A glutamate, flanked by a tyrosine and a leucine, sits on a strand running through the site studied here, on a KaiB domain protein from Desulfobacterales. The binder was an antibody Fv. Every verdict on binding came from a prediction, as did every structure; nothing was measured.

Target sequence: MERYIFNLFIAGQDKVNKIAIKSLTSICEKYLKNNYELNIIDIEEHPEIADKKKIIAIPTLIKELPDPVQKIIGDLSDIKNLEIELGLENL

Starting Fv: VH: EVQLQQSGAELVRPGALVKLSCKASGFSSSYYRIHWVKQRPEQGLEWIGWIILGLGPTIYDPRFRGKASITADTSSNTAYLQLSSLTSEDAAVYYCATNTGLDKTALDYWGQGTTLTVSA VL: DIQMTQSPSSLFASLGGKVTITCKASQDIRNYLAWFQHKPGKGPRLLIHYANKLQPGIPSRFSGSGSGRDYSFSISNLEPEDIATYYCLQLINGRTFGGGTKLEIK

Folding the sequences together gives this model.
Amino acid sequence: MERYIFNLFIAGQDKVNKIAIKSLTSICEKYLKNNYELNIIDIEEHPEIADKKKIIAIPTLIKELPDPVQKIIGDLSDIKNLEIELGLENL
Amino acid sequence: EVQLQQSGAELVRPGALVKLSCKASGFSSSYYRIHWVKQRPEQGLEWIGWIILGLGPTIYDPRFRGKASITADTSSNTAYLQLSSLTSEDAAVYYCATNTGLDKTALDYWGQGTTLTVSA
Amino acid sequence: DIQMTQSPSSLFASLGGKVTITCKASQDIRNYLAWFQHKPGKGPRLLIHYANKLQPGIPSRFSGSGSGRDYSFSISNLEPEDIATYYCLQLINGRTFGGGTKLEIK
């Protein structure tokens, strides 16, 4: 199984961001256990990163590995949609 | 300013247990990874593992399972390294480190190190 | 488990000269590799991340290159403060340091 690296961009500690973190962690544990690394990046702490990565909406998930790089914007609380967007249903 | 402040030097007996601490300050985020690294002069740097403060998951290098236990207190932004059944092989400088730069996978901030001495 | 083989274990060089250190990974690490400088009594200092990206505040005489399994690190125009031990670190799956390279300047 290929290694997955995720960067999840949030702004602050509100309920929407906590749900996004929980949903993504649940999916990673279900399909990718021991084969992923999840980084949580708070753009309030690192605003320079938002400019460099062109993050215009929160939350945003970037899958850096495996190729191709994939960017998912919007409601990350929808676990089924995340599974489909990331192509994990067939694992 | 981002800082990692480690606990002071320890002198312990063989077979004992020790708990080292690493307090993070100057971070505005609740989610950052604290790594622990062992340094012996003749053995170089060895990665022990990491914990995500605020989220809880830990990862260990297989060589340190059963020796090291990494925990945290999120309310005080402090990570801990517990080492059990100490022997002379555990005598080392222990560093904590974190990644706060543009590449969140790199170790760009380091604590000052804690020297652990194991007596005879 | 990813193993990192760093060469050489020690180097002697002259002021103003250039040195090159290599690290070979046991598998493709996709440029998830960092280079560190470590001096006695201080914590390690990150010099280069993602194989070839220089950290802010690090002089341009430090450089990194490579891909796949094979990576190189160079210091040009050597200065006395470059006396240190240098380590590579793979970052793709867990973390693994290379064995280190002790640089001495004569």

Each trial applied script-chosen swaps to the best design so far, called the reference. Numbering runs sequentially along each chain, without an antibody scheme.

Trial 1 combined heavy-chain Y31L with light-chain I92M/N93Y. Predicted affinity decreased, so the starting design remained the reference. Neither could be placed reliably on the target, leaving the effect of these CDR-H1 and CDR-L3 swaps unexplained.

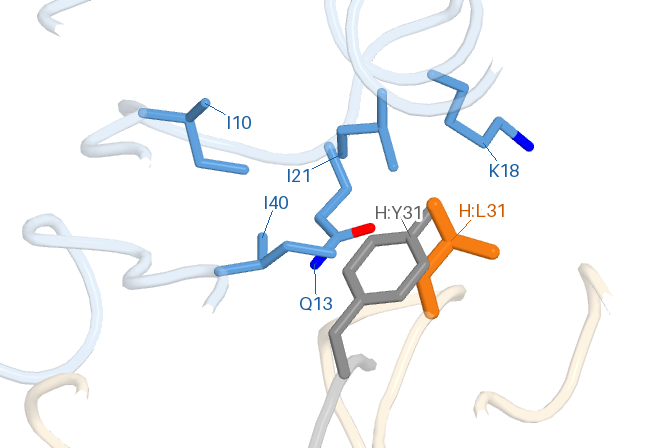
Heavy-chain Y31L, old side chain gray and new orange, with target residues including Gln13, Ile21 and Ile40 in blue. Each close-up shows one of several predicted models, with close polar atoms joined by dashes; the text goes by what most predictions agree on, which may be fewer bonds.

Trial 2 made heavy-chain P57L/G101E. The computed verdict was improved binding, and this became the reference. A defined pose emerged, with Leu57 in CDR-H2 resting against the target's helical Thr25, while Glu101 in CDR-H3 found no lasting partner. Leucine may have added reach or freed the backbone, but neither swap was tested alone.

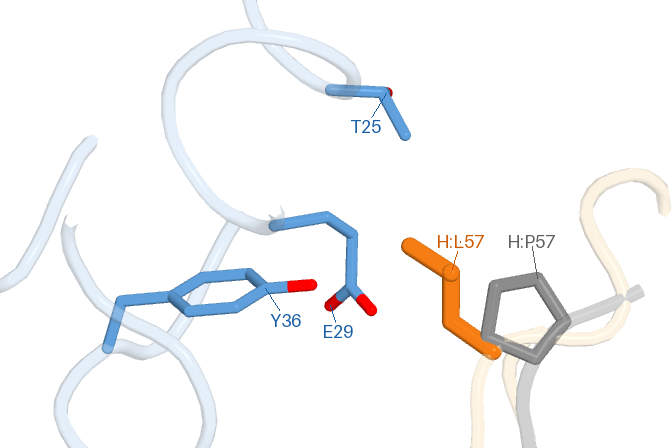
Heavy-chain P57L with target Thr25, Glu29 and Tyr36.

Trial 3 made light-chain Y32H/N93K. Affinity was estimated to be far below the reference's. Tyr32 had lain against target Ile5 and Leu65, and Asn93 had hydrogen-bonded to target Arg3; afterwards the pose was uncertain. Histidine offers less nonpolar surface, and lysine could repel the arginine.

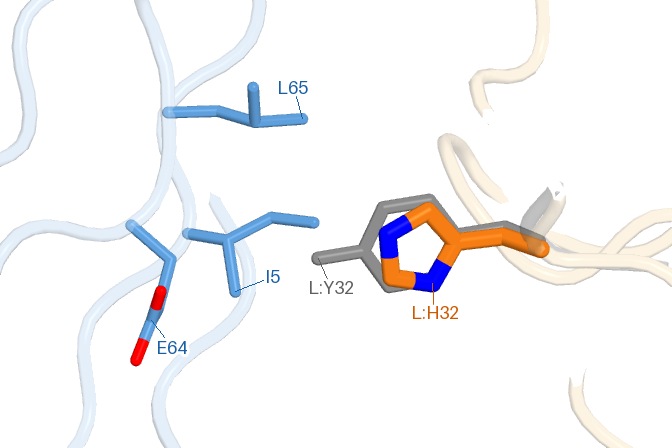
Light-chain Y32H, overlaid on the earlier pose, with target Ile5, Glu64 and Leu65.

Trial 4 applied light-chain I92L/G94N, and binding was predicted to drop sharply. Ile92 had touched target Leu65 and hydrogen-bonded through its backbone to target Arg3, which Gly94 grazed. The variant had no dependable placement. Altered branching or the loss of a flexible glycine may have reshaped CDR-L3.

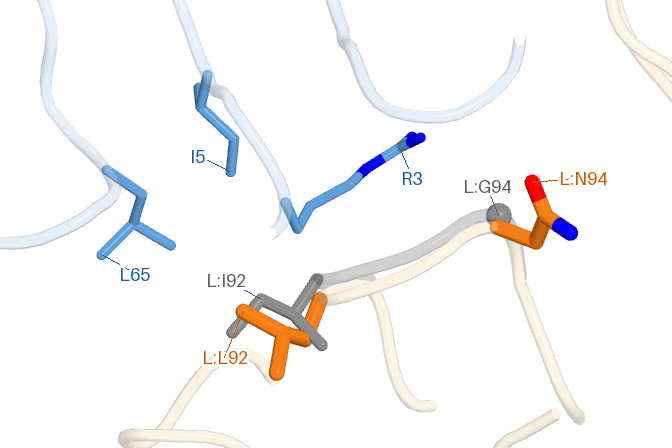
Light-chain I92L/G94N, overlaid on the earlier pose, with target Arg3, Ile5 and Leu65.

Trial 5, heavy-chain S28D/L55V with light-chain L91R, seemed to hurt modelled binding badly. Leu55 had packed against target Ile40, while Ser28 skimmed target Glu45 and His46, and Leu91 target Glu37. No clear pose remained. Valine may have been too short, or aspartate unwelcome beside Glu45.

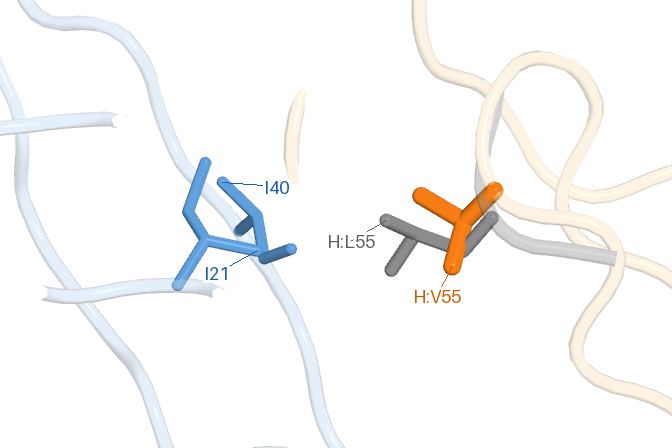
Heavy-chain L55V, overlaid on the earlier pose, with target Ile21 and Ile40.

In trial 6, heavy-chain Y31F/L55T, the binder ended up with far weaker predicted binding. Tyr31 had hydrogen-bonded to target Gln13 and covered target Ile21 and Ile40. The new contacts could not be established, but phenylalanine lacks the bonding hydroxyl, and threonine at 55 probably suits Ile40 less than leucine does.

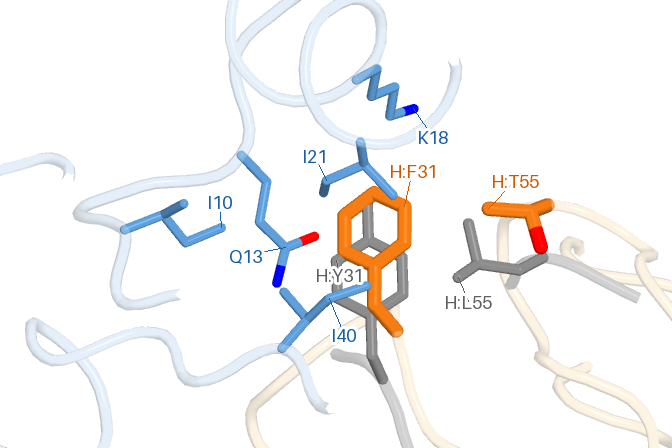
Heavy-chain Y31F/L55T with target Gln13, Ile21 and Ile40.

Trial 7 combined heavy-chain S28Q/L55R with light-chain R95K. Predicted affinity decreased steeply. Arg95 had formed a salt bridge with target Glu37, and the pose was now unresolved. Lysine keeps the charge but changes its geometry, while arginine at 55 would bring charge to a nonpolar patch.

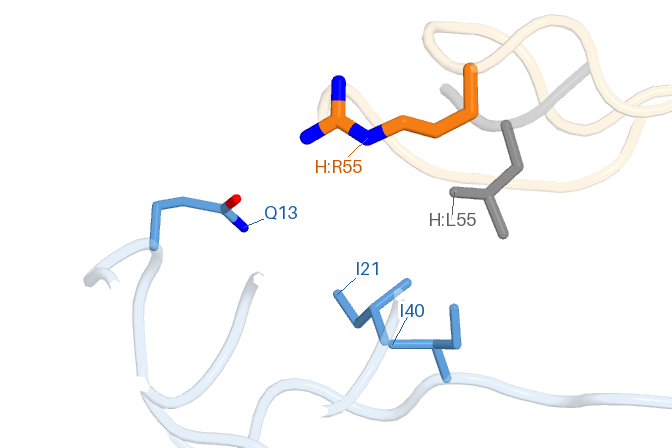
Heavy-chain L55R, overlaid on the earlier pose, with target Gln13, Ile21 and Ile40.

Trial 8 joined heavy-chain I59T/D103K to light-chain L91N. The computed verdict was much worse binding. Ile59 and Leu91 had made only glancing contacts, but Asp103 had paired with target Lys52 and leaned on target Lys53. A lysine facing those lysines plausibly contributed to the loss of a defined pose.

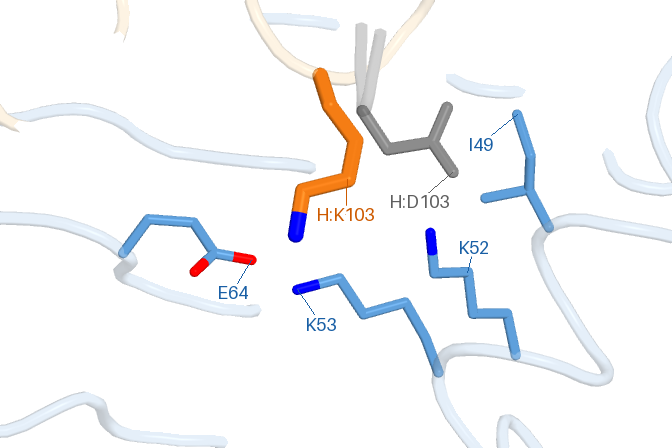
Heavy-chain D103K with target Lys52, Lys53 and Glu64.

Trial 9 paired heavy-chain D103E with light-chain G94K. Estimated affinity was far lower than the reference's, with no reliable placement. Glutamate kept the charge that had attracted target Lys52 but may have overshot it, and lysine at 94 could have been repelled by target Arg3.

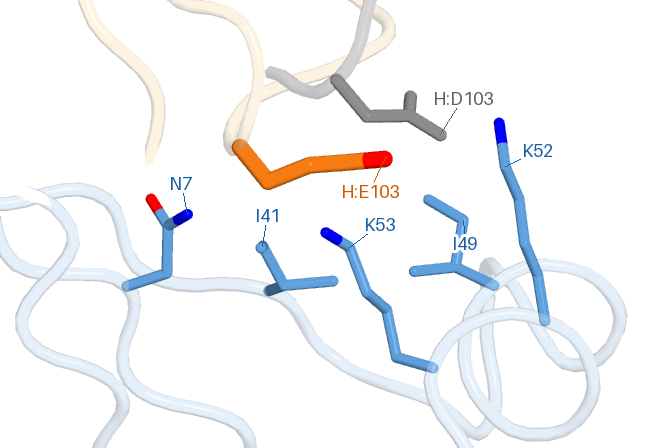
Heavy-chain D103E with target Ile49, Lys52 and Lys53.

Trial 10 applied heavy-chain S30N/Y31P, and predicted binding went far down. Ser30 had hydrogen-bonded to target Glu45 through both backbone and side chain. The pose became uncertain, perhaps because asparagine changed that fit, or because proline removed Tyr31's ring and constrained CDR-H1.

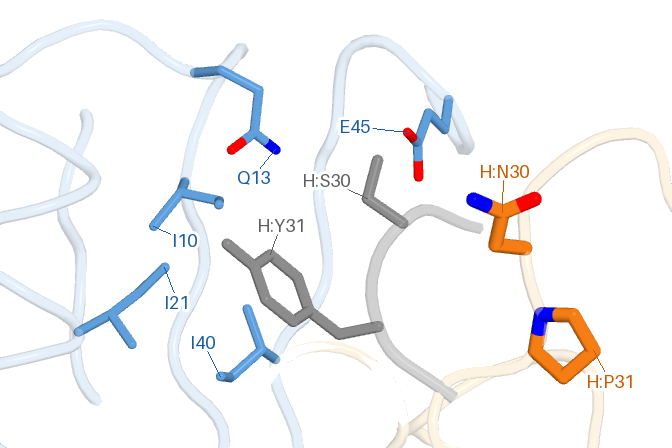
Heavy-chain S30N/Y31P, overlaid on the earlier pose, with target Gln13, Ile40 and Glu45.

Trial 11, heavy-chain Y31I/T100A, appeared very harmful to modelled binding and left no settled pose. Thr100 had only brushed target His46, so Tyr31 seems the likelier loss. Isoleucine is hydrophobic but cannot replace its hydrogen bond to target Gln13.

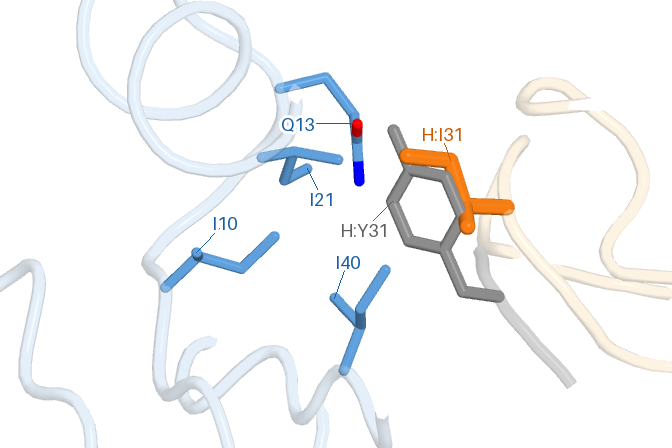
Heavy-chain Y31I with target Ile10, Gln13, Ile21 and Ile40.

With trial 12's heavy-chain S30A/Y31I/D103N, the Fv was predicted to bind much worse. The swaps removed the hydroxyls that had bonded to target Glu45 and Gln13, and the charge facing target Lys52. Any of these could explain why the variant lacked a clear placement.

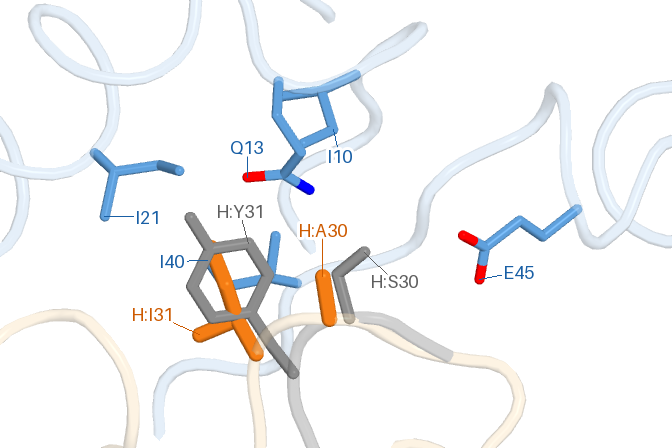
Heavy-chain S30A/Y31I with target Gln13, Ile21, Ile40 and Glu45.

Trial 13 combined heavy-chain L53V/N99D with light-chain L91Y. Predicted affinity increased, making this the reference. Position 53 had no stable target contact before or after, Tyr91 gave up a faint touch on target Glu37, and Asp99 put a like charge near that glutamate. These contacts do not explain the gain. It may have been indirect: heavy-chain Ile52 and Ile59 now met target Leu38 and Tyr36, respectively, and heavy-chain Asp103 added a salt bridge to target Lys53.

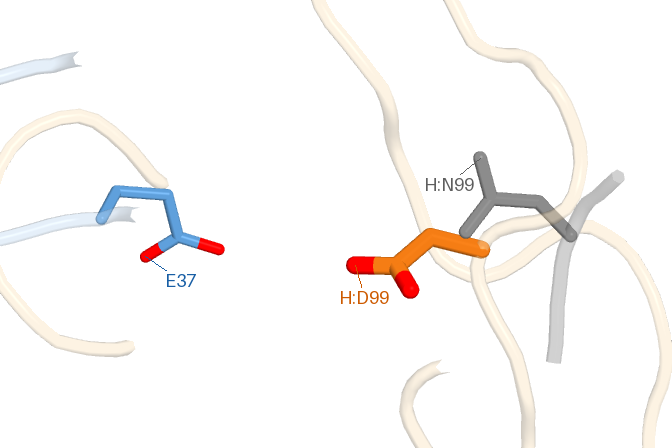
Heavy-chain N99D with target Glu37.

Trial 14 paired heavy-chain S29D with light-chain I92L. Computed binding worsened greatly, and the pose became unclear. Ser29 had hydrogen-bonded to target His46 and, through its backbone, target Glu45, which might repel an aspartate. I92L again altered the side chain facing target Leu65, though its own effect was not isolated.

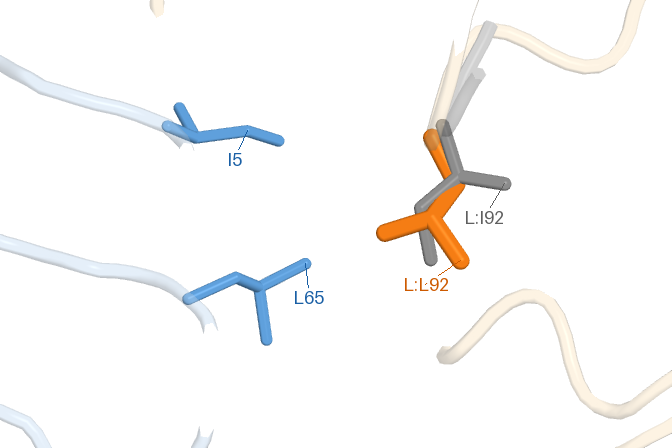
Light-chain I92L, overlaid on the earlier pose, with target Ile5 and Leu65.

Trial 15 made heavy-chain Y31R/L102H. Affinity was estimated to fall far short of the reference's. Tyr31 had engaged target Gln13, Ile21 and Ile40, and Leu102 had rested on target Ile49. No trustworthy pose emerged; the more polar replacements probably suited those isoleucines poorly.

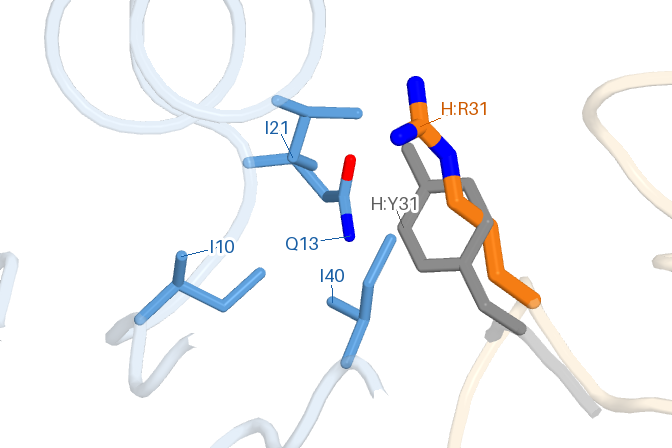
Heavy-chain Y31R, overlaid on the earlier pose, with target Gln13, Ile21 and Ile40.

Trial 16 applied heavy-chain L57M/E101M, and predicted binding rose sharply, so both swaps were kept. Met57 retained target Thr25 but lost leucine's contact with target Glu29. Where Glu101 had lacked a steady partner, Met101 lay against target Asn39 and Ile40, suggesting that a flexible nonpolar side chain suits this strand, although the swaps were not separated. Elsewhere, light-chain Arg30 gained packing with target Leu65, and light-chain Arg95 no longer sat close to the like-charged target Arg3. Heavy-chain Ile52 and Ile59 lost their contacts with target Leu38 and Tyr36.

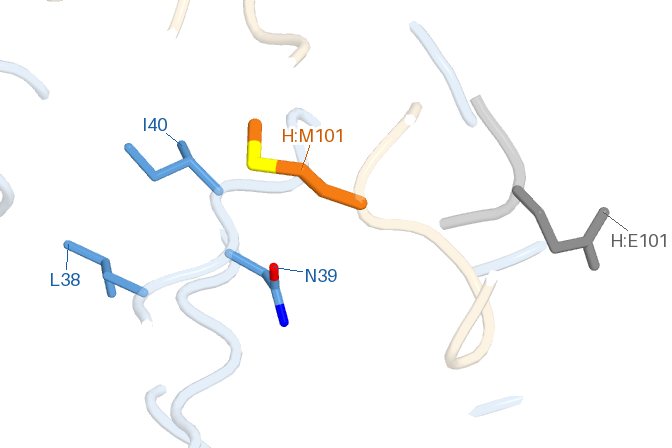
Heavy-chain E101M, with the old binder overlaid on the new pose, beside target Leu38, Asn39 and Ile40.

The trial 16 design was the best overall, with a confidently modelled interface and far better predicted binding than the start. It carried heavy-chain L53V/P57M/N99D/G101M and light-chain L91Y.

Final Fv: VH: EVQLQQSGAELVRPGALVKLSCKASGFSSSYYRIHWVKQRPEQGLEWIGWIIVGLGMTIYDPRFRGKASITADTSSNTAYLQLSSLTSEDAAVYYCATDTMLDKTALDYWGQGTTLTVSA VL: DIQMTQSPSSLFASLGGKVTITCKASQDIRNYLAWFQHKPGKGPRLLIHYANKLQPGIPSRFSGSGSGRDYSFSISNLEPEDIATYYCLQYINGRTFGGGTKLEIK

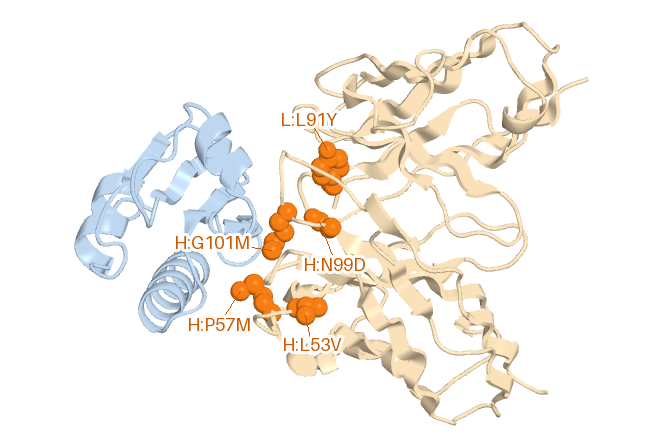
The final complex, target pale blue and binder pale orange, with side chains that differ from the start as orange spheres.

The predictions favored nonpolar packing around target Ile21 and Ile40, supplied by heavy-chain Tyr31, Leu55 and Met101, with the tyrosine also hydrogen-bonding to target Gln13. Heavy-chain Met57 extended the packing to target Thr25, and heavy-chain Leu102 to target Ile41 and His46. A second patch, target Ile5 and Leu65, suited the aromatic light-chain Tyr32 and branched light-chain Ile92.

Around these patches, the models favored matched polar partners: small hydroxyl side chains at heavy-chain 29 and 30 for target His46 and Glu45, aspartate at heavy-chain 103 for target Lys52 and Lys53, and a neutral amide at light-chain 93 for target Arg3. The target's strand glutamate, Glu37, paired with heavy-chain Arg33 and light-chain Arg95, while target Glu64 and Asp67 paired with heavy-chain Lys104 and light-chain Arg30.

The predictions argued against replacing heavy-chain Tyr31, shortening or charging heavy-chain Leu55, and placing positive charge near target Arg3 or Lys52. Because the swaps always came in groups, these remain inferences. Every predicted gain after a pose emerged left the binder's hydrogen-bonding and salt-bridging residues unchanged, and altered mostly positions that had made little contact.